Mutating a nanobody against a cytochrome c domain

A tyrosine on a helix stands at the centre of this binding site, with an aspartate, a glutamine and another tyrosine further along the helix and loops bearing prolines and arginines on either side. The target is the cytochrome c domain of the thiosulfate dehydrogenase electron acceptor from Thiomonas intermedia, and the binder is a 116-residue nanobody.

Target sequence: AAPPEAASCIACHGAGGMGNPAAGYPRLAGLPEQYLADQLRYFADGARNNAVMSGMAKPLSAAQVTALATYYSKLK

Starting nanobody: QLQLVESGGGLVQAGGSLRLSCTASGSTADMGWFRQGPGKEREFVAYIDYVRGRTYYADSVKGRFTISRDNAKNTLYLQMNSLKSEDTAVYYCAAESASPRNEEVWGKGTRVTVSS

Modelled complex:
């Protein structure tokens, strides 16, 4: 089941995590769990910058990052 | 517009090796390889991020495949060793553009066939 935090992701990345890469909303579905977790951490700590994603990532706890990464990595 | 061209696919016997190449026409950020076997959904194979250069592999290929980049040649590689019949697939290179638009771009694919 989707973690509650995923509700905020759907508007840009879609319910299935397919994103809209041409519009700048990358696909999340099927990417490696550790890659997804690392990117969220990079947004939160400033190693990767995007005004929207940095704002979305900063309030996430470590557990929430893991839950989101695990969830999206298992989508097709 | 960013373009990706794969090469290096072919027919190889099980246990053999191949190296795939993907040459990008412009600046890229994160890059990787995906594959689609006969009658199967496309699946992740390997990825490399640009922020830290960290590499990521699917469990099915860990220890056998190695992803690398050559910045001087603007080329991504996938070294495939100890090939198995289940590795038979069309292999696609994918990259995010490094432009202000974070566009995902795919190559047309290169076919790898592993015979027994």
């Amino acid at each position: 089941a989707a973690p509650p935090e995923a509700a905020s992701c759907i508007a840009c990345h879609g319910a299935g995590g397919m994103g809209n890469p041409a519009a700048g909303y990358p696909r999340l579905a099927g990417l490696p769990e550790q890659y997804l977790a690392d990117q969220l951490r990079y947004f939160a700590d400033g190693a990767r910058n995007n005004a929207v994603m940095s704002g979305m990532a900063k309030p996430l706890s470590a557990a929430q990052v893991t839950a989101l990464a695990t969830y999206y990595s298992k989508l097709k | 517009q960013l373009q990706l061209v794969e090469s290096g696919g072919g027919l190889v016997q099980a246990g053999g090796s191949l190296r795939l190449s993907c040459t990008a026409s412009g600046s890229t950020a994160d890059m990787g390889w995906f594959r689609q076997g006969p009658g199967k959904e496309r699946e992740f194979v390997a990825y490399i991020d640009y922020v830290r250069g960290r590499t990521y592999y699917a469990d099915s290929v860990k220890g056998r495949f190695t992803i690398s980049r050559d910045n001087a040649k603007n080329t991504l590689y996938l070294q495939m060793n100890s090939l198995k019949s289940e590795d038979t697939a069309v292999y696609y290179c994918a990259a995010e553009s490094a432009s202000p638009r974070n566009e995902e771009v795919w190559g047309k694919g290169t076919r790898v066939t592993v015979s027994s």

Every structure and outcome here is computed, and none is measured. Numbering runs sequentially along each chain, without an antibody scheme. Each step mutates the best nanobody so far, called the incumbent, and a mutation is carried forward only if its variant takes over.

Is p.Arg54Lys predicted to be a favourable change for binding? It is neutral, and the starting design remains the incumbent. Lysine keeps the salt bridge that arginine makes with target Asp38, so either positive side chain appears to serve.

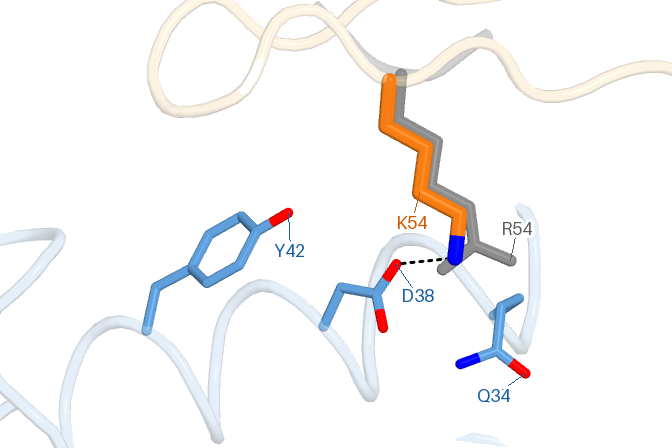
The p.Arg54Lys site, with the old side chain gray, the new one orange, and target Gln34, Asp38 and Tyr42 blue. Only one of the repeated predictions is pictured each time, with dashes for its possible hydrogen bonds; some don't hold up in repeat predictions, and the text doesn't count them.

Does p.Arg52Asn/p.Glu104Asp make a better or a worse binder? A worse one, by prediction. In the incumbent, Arg52 rests against target Tyr42, while Glu104 touches target Pro21 and pairs with target Arg27. The variant cannot be placed reliably. Both replacements are shorter and may fail to reach those partners, but their effects cannot be separated.

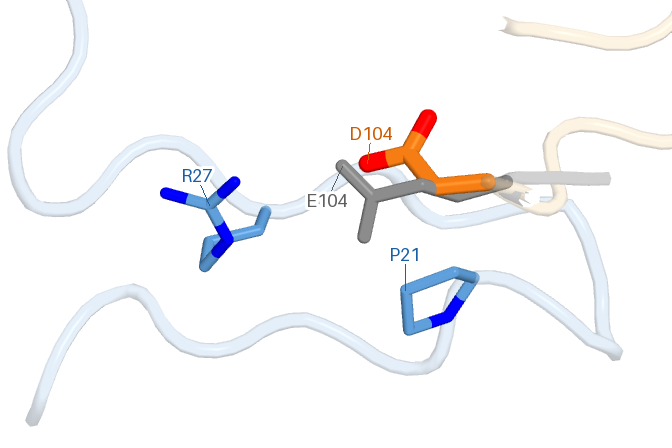
The p.Glu104Asp mutation overlaid on the earlier pose, beside target Pro21 and Arg27.

For predicted binding, is p.Tyr56Asn an upgrade or a downgrade? A large downgrade. Binder Tyr56 lies against target Pro32, Gln34 and Tyr35 and hydrogen bonds to target Asp38. With asparagine, no dependable arrangement emerges. A small amide probably cannot both cover that surface and reach the aspartate, as a ring tipped with a hydroxyl can.

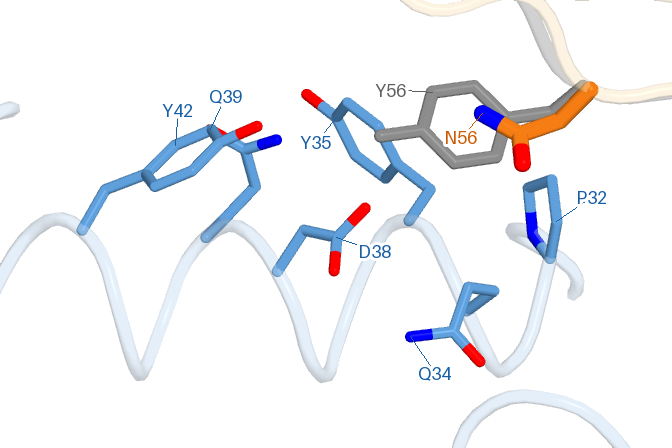
The p.Tyr56Asn mutation overlaid on the earlier pose, near target Pro32, Gln34, Tyr35 and Asp38.

Is modelled binding preserved in p.Asp49Gly/p.Tyr56Arg? No, it is greatly reduced. Binder Asp49 normally touches target Tyr35 and hydrogen bonds to target Gln39 and Tyr42. Glycine has no side chain for this work, and arginine replaces the Tyr56 ring with a flexible, charged chain. Either loss could explain why the variant's position is uncertain.

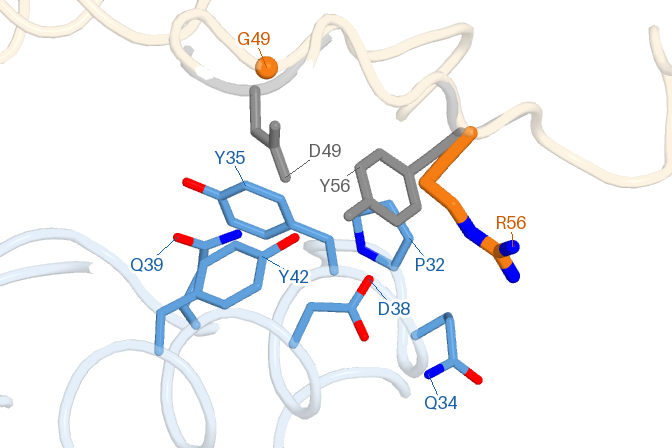
The p.Asp49Gly/p.Tyr56Arg pair overlaid on the earlier pose, near target Tyr35, Asp38, Gln39 and Tyr42.

Suppose p.Tyr47Glu/p.Asp49Asn is introduced: what happens to binding? It is expected to weaken sharply. Binder Tyr47 and Asp49 both lean on target Tyr35 in the incumbent, whereas the variant has no trustworthy fit. Glutamate puts a charge where a ring was, and asparagine turns a hydrogen bond acceptor into a donor. The blame could lie with either.

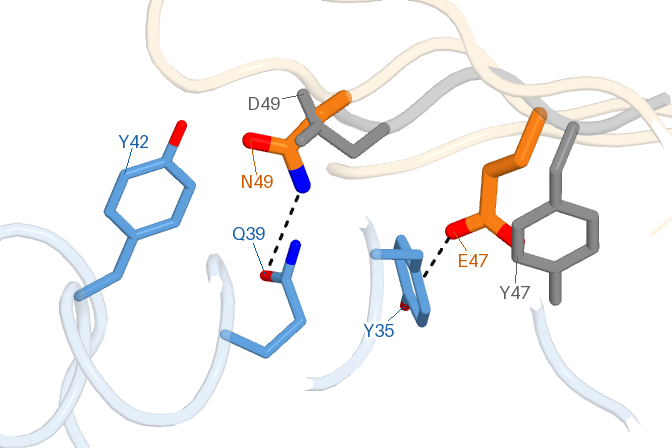
The p.Tyr47Glu/p.Asp49Asn pair with target Tyr35, Gln39 and Tyr42.

Is p.Tyr47Asp/p.Arg101Ser a favourable change? No, it is predicted to be unfavourable. Binder Tyr47 gives up the ring that meets target Tyr35, and the complex becomes uncertain. Binder Arg101 only grazes target Ala22, which makes the lost ring the likelier cause, although this step does not isolate it.

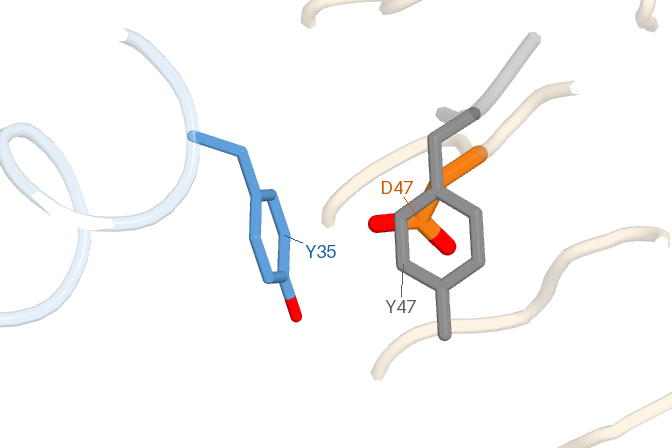
The p.Tyr47Asp mutation beside target Tyr35.

Is the binder better or worse with p.Arg54Asn/p.Glu103Ile? Neither; its computed binding stays comparable, and the incumbent stands. Position 54 trades its salt bridge with target Asp38 for a hydrogen bond to target Tyr42, suggesting that the bridge is replaceable. Binder Glu103 only skims target Pro21 and Ala22, and isoleucine just skims the proline.

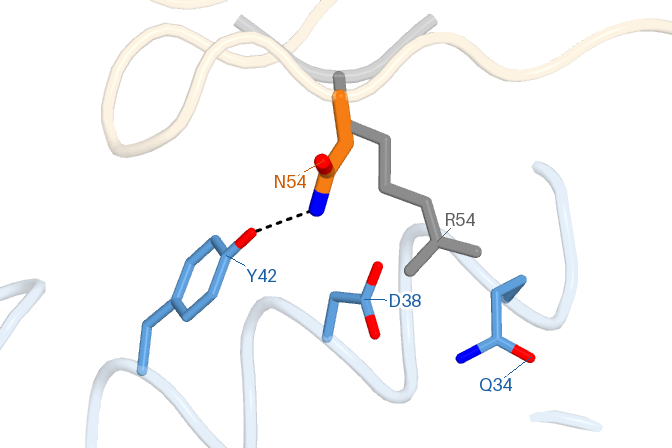
The p.Arg54Asn mutation with target Gln34, Asp38 and Tyr42.

Is p.Asp49Val an upgrade or a downgrade? A steep downgrade in predicted binding. Binder Asp49 sits close to the like charge of target Asp38, so a neutral residue might seem helpful. Valine, however, cannot hydrogen bond to target Gln39 or Tyr42, and the variant finds no convincing placement. The polar fit seems to outweigh any repulsion.

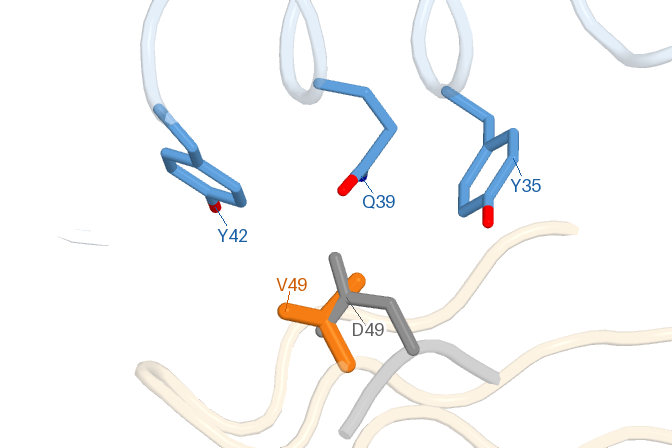
The p.Asp49Val mutation with target Tyr35, Gln39 and Tyr42.

Does binding hold up in p.Arg52Phe/p.Tyr56Leu? No, it is predicted to fall a long way. The mutations alter both the binder's contact with target Tyr42, made by Arg52, and its cover over target Pro32, Gln34 and Tyr35, made by Tyr56. The model is too uncertain to show what either new hydrophobic side chain does.

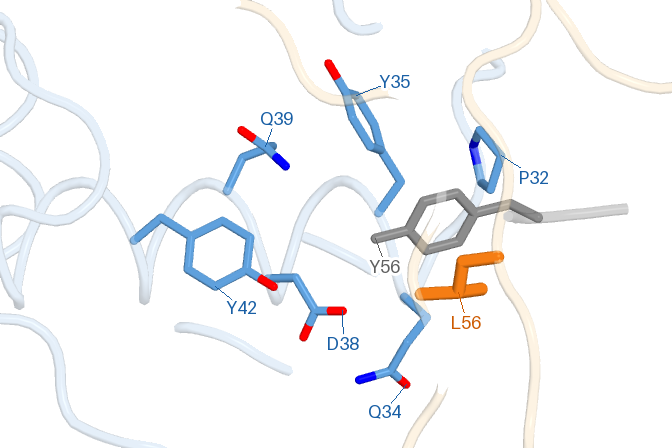
The p.Tyr56Leu mutation near target Pro32, Gln34, Tyr35 and Asp38.

What would p.Tyr56Leu do by itself? Binding is expected to weaken greatly, so this mutation could account for the previous result. Again there is no reliable fit. Leucine is hydrophobic but lacks the flat ring and the hydroxyl that bonds to target Asp38, which suggests that greasy bulk alone is insufficient.

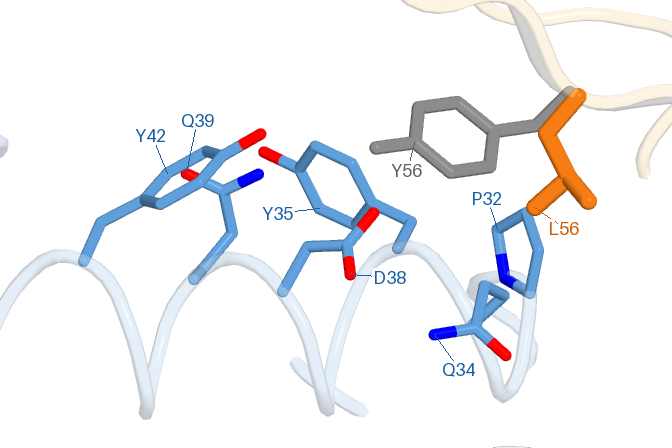
The p.Tyr56Leu mutation overlaid on the earlier pose, near target Pro32, Gln34, Tyr35 and Asp38.

Does p.Tyr56Gln/p.Glu103Gly favour binding? No, the prediction is strongly unfavourable. Glutamine can form hydrogen bonds but offers no aromatic face to the target helix, and the variant's placement is unresolved. That agrees with the other Tyr56 replacements, though glycine at the peripheral position 103 might also loosen the binder's loop.

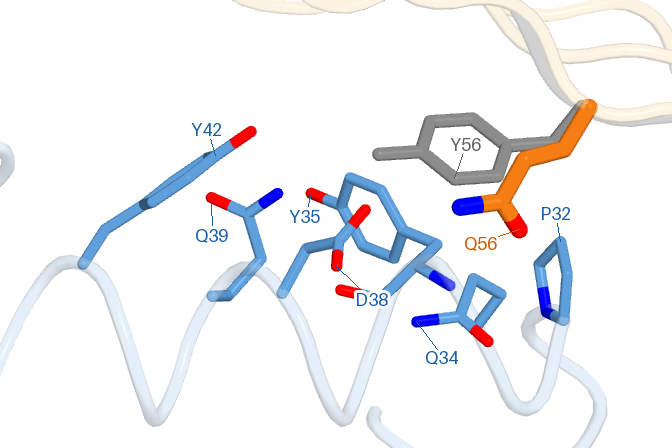
The p.Tyr56Gln mutation overlaid on the earlier pose, near target Pro32, Gln34, Tyr35 and Asp38.

Does p.Asp30Asn give a better or a worse binder? Neither; it is modelled as comparable and is not kept. Like aspartate, asparagine touches and hydrogen bonds to target Tyr35, and it adds a bond to target Gln39. Elsewhere, binder Asp49 loses its packing against target Tyr35 and binder Glu104 its salt bridge with target Arg27, perhaps cancelling the gain.

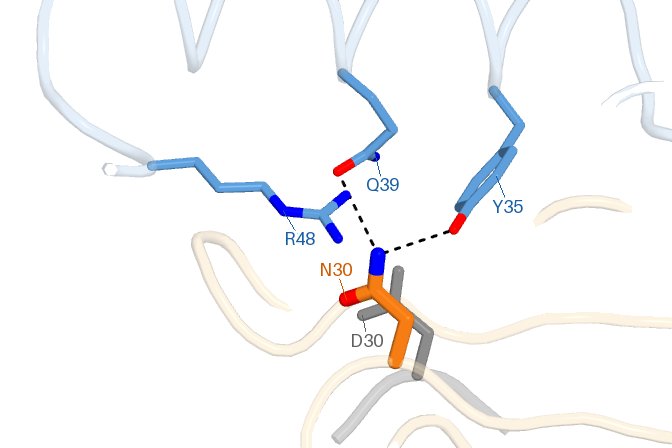
The p.Asp30Asn mutation with target Tyr35, Gln39 and Arg48.

Is p.Asn102Leu/p.Glu104Tyr an upgrade or a downgrade? A large predicted upgrade, and it becomes the incumbent. Where binder Asn102 merely brushes target Pro21, Gly24 and Arg48, leucine settles against target Gly24 and Tyr25. Tyrosine at 104 gives up the salt bridge but spreads across target Pro21, Gly24, Tyr25, Pro26 and Arg27. Binder Phe44 also gains contact with target Leu31, and binder Glu96 with target Pro26. The rings and exposed backbone of this target loop plausibly suit broad, largely nonpolar side chains, though the credit belongs to the pair.

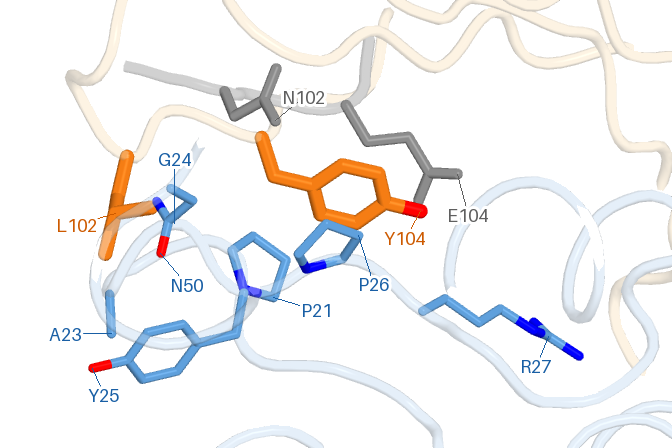
The p.Asn102Leu/p.Glu104Tyr pair with target Pro21, Gly24, Tyr25, Pro26 and Arg27.

Is the new incumbent's binding preserved in p.Val51Pro/p.Tyr104Glu? No, it is computed to drop heavily. Binder Val51 nestles among target Tyr42, Ala47 and Arg48, and proline may distort the backbone there. Restoring glutamate also removes the ring lying across the target loop. The variant has no dependable geometry, and the two effects are entangled.

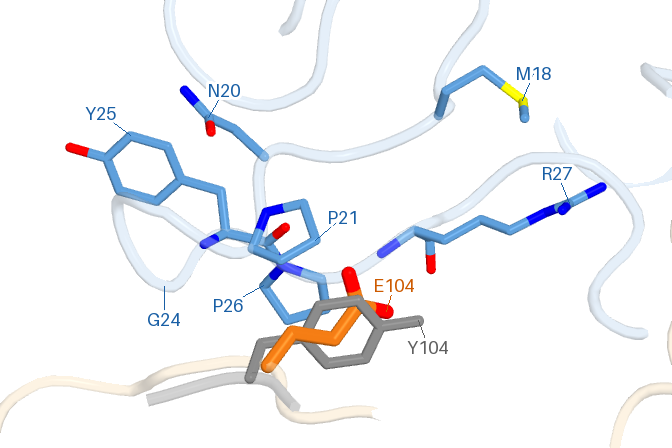
The p.Tyr104Glu mutation overlaid on the earlier pose, near target Pro21, Gly24, Tyr25, Pro26 and Arg27.

Suppose the binder takes on p.Val51Gln/p.Tyr56Val: what follows? Much weaker predicted binding. Glutamine brings a longer, polar chain to the spot that valine fills beside target Tyr42. At position 56, valine cannot bond to target Asp38 and is probably too short to cover target Gln34 and Tyr35. Both may contribute to the unsettled complex.

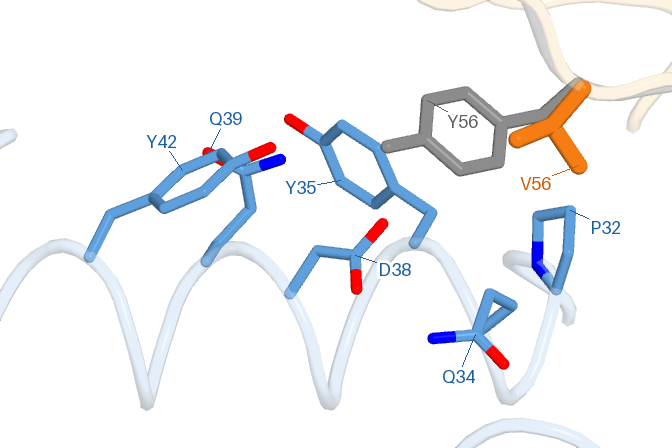
The p.Tyr56Val mutation overlaid on the earlier pose, near target Gln34, Tyr35 and Asp38.

Is p.Leu102Thr/p.Glu103Asn a favourable change? No, it is modelled as very unfavourable. Threonine makes no lasting contact where leucine meets target Gly24 and Tyr25, while position 103 grazes target Gly24 either way. Binder Phe34 also loses its packing with target Arg27, and binder Glu96 with target Pro26. This points to the leucine as a support for that side of the interface, without proving it.

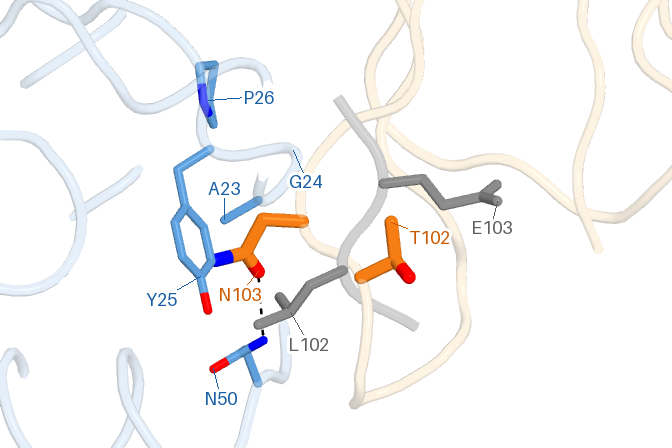
The p.Leu102Thr/p.Glu103Asn pair with target Gly24, Tyr25 and Pro26.

Does p.Val51Pro alone make a better or a worse binder? A far worse one, by prediction, even with binder Tyr104 present. The fit against target Tyr42, Ala47 and Arg48 can no longer be established. Proline is small and nonpolar like valine, so its constrained backbone and missing amide hydrogen are plausible causes.

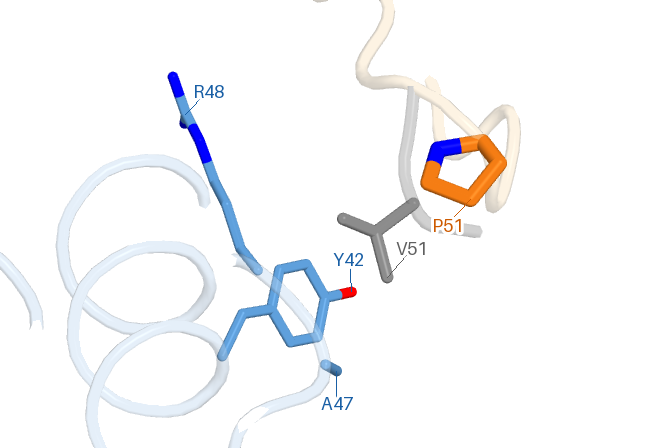
The p.Val51Pro mutation overlaid on the earlier pose, beside target Tyr42, Ala47 and Arg48.

Is p.Asp30Met/p.Asp49Ser an upgrade or a downgrade? A major downgrade in computed binding. In this incumbent, Asp30 hydrogen bonds to target Tyr35 and pairs with target Arg48, Asp49 bonds to target Gln39, and both touch that tyrosine. Methionine lacks a comparable polar tip and serine may fall short, but the variant's placement is too doubtful to confirm either idea.

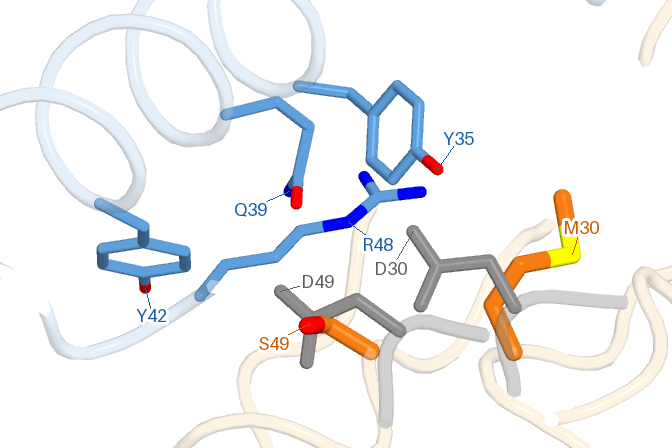
The p.Asp30Met/p.Asp49Ser pair with target Tyr35, Gln39, Tyr42 and Arg48.

Is binding preserved when p.Asp30Asn joins binder Leu102 and Tyr104? It is predicted to be preserved and improved, and the variant becomes the incumbent. Asparagine keeps the hydrogen bond to target Tyr35 and adds one to target Gln39, while giving up packing on that tyrosine and the salt bridge with target Arg48. The contacts do not fully explain why a once neutral mutation now helps, although this time no losses appear elsewhere.

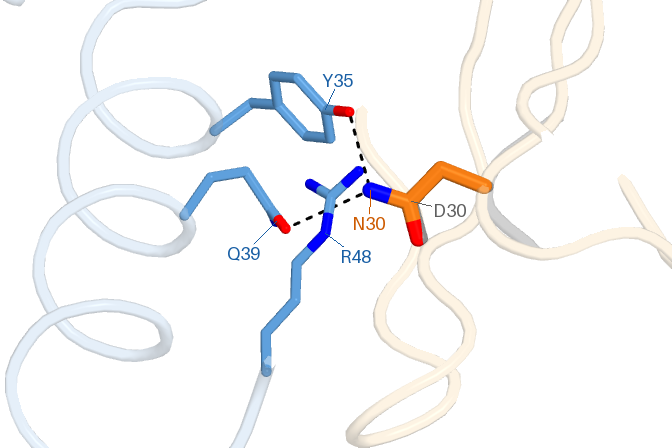
The p.Asp30Asn mutation with target Tyr35, Gln39 and Arg48.

Which design is best overall? It is p.Asp30Asn/p.Asn102Leu/p.Glu104Tyr, predicted to bind far better than the start, with an interface modelled at moderate confidence.

Final nanobody: QLQLVESGGGLVQAGGSLRLSCTASGSTANMGWFRQGPGKEREFVAYIDYVRGRTYYADSVKGRFTISRDNAKNTLYLQMNSLKSEDTAVYYCAAESASPRLEYVWGKGTRVTVSS

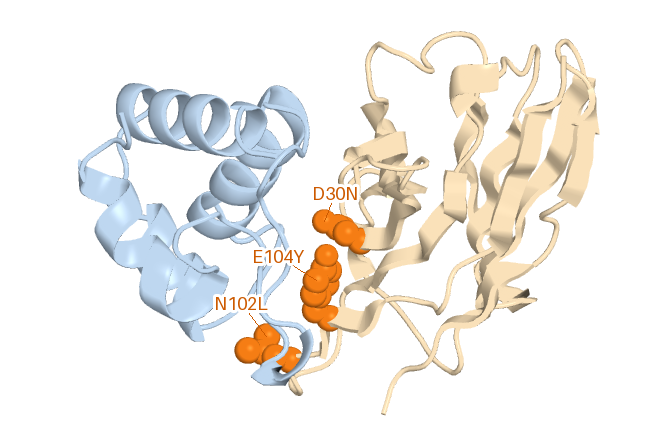
The whole final complex, with the target pale blue, the binder pale orange and the side chains that differ from the start as orange spheres.

What does this target want from a binder? Along the target helix bearing Tyr35, the predictions favour aromatic cover and short polar side chains. On the binder, that means tyrosine at 56, where the hydroxyl reaches target Asp38, aspartate at 49 and asparagine at 30 for bonding to target Gln39, and probably tyrosine at 47. Binder Val51 suits the spot beside target Tyr42, Ala47 and Arg48. On the target loop from Pro21 to Arg27, they favour the broad packing of binder Leu102 and Tyr104 together over the original polar pair and its salt bridge.

What is best avoided? The predictions go against nonaromatic residues at binder position 56, valine at 49 and proline at 51. On the weaker evidence of paired mutations, they also discourage acids at 47 and a small polar residue at 102. Binder position 54 appears tolerant, accepting lysine or asparagine with little predicted change.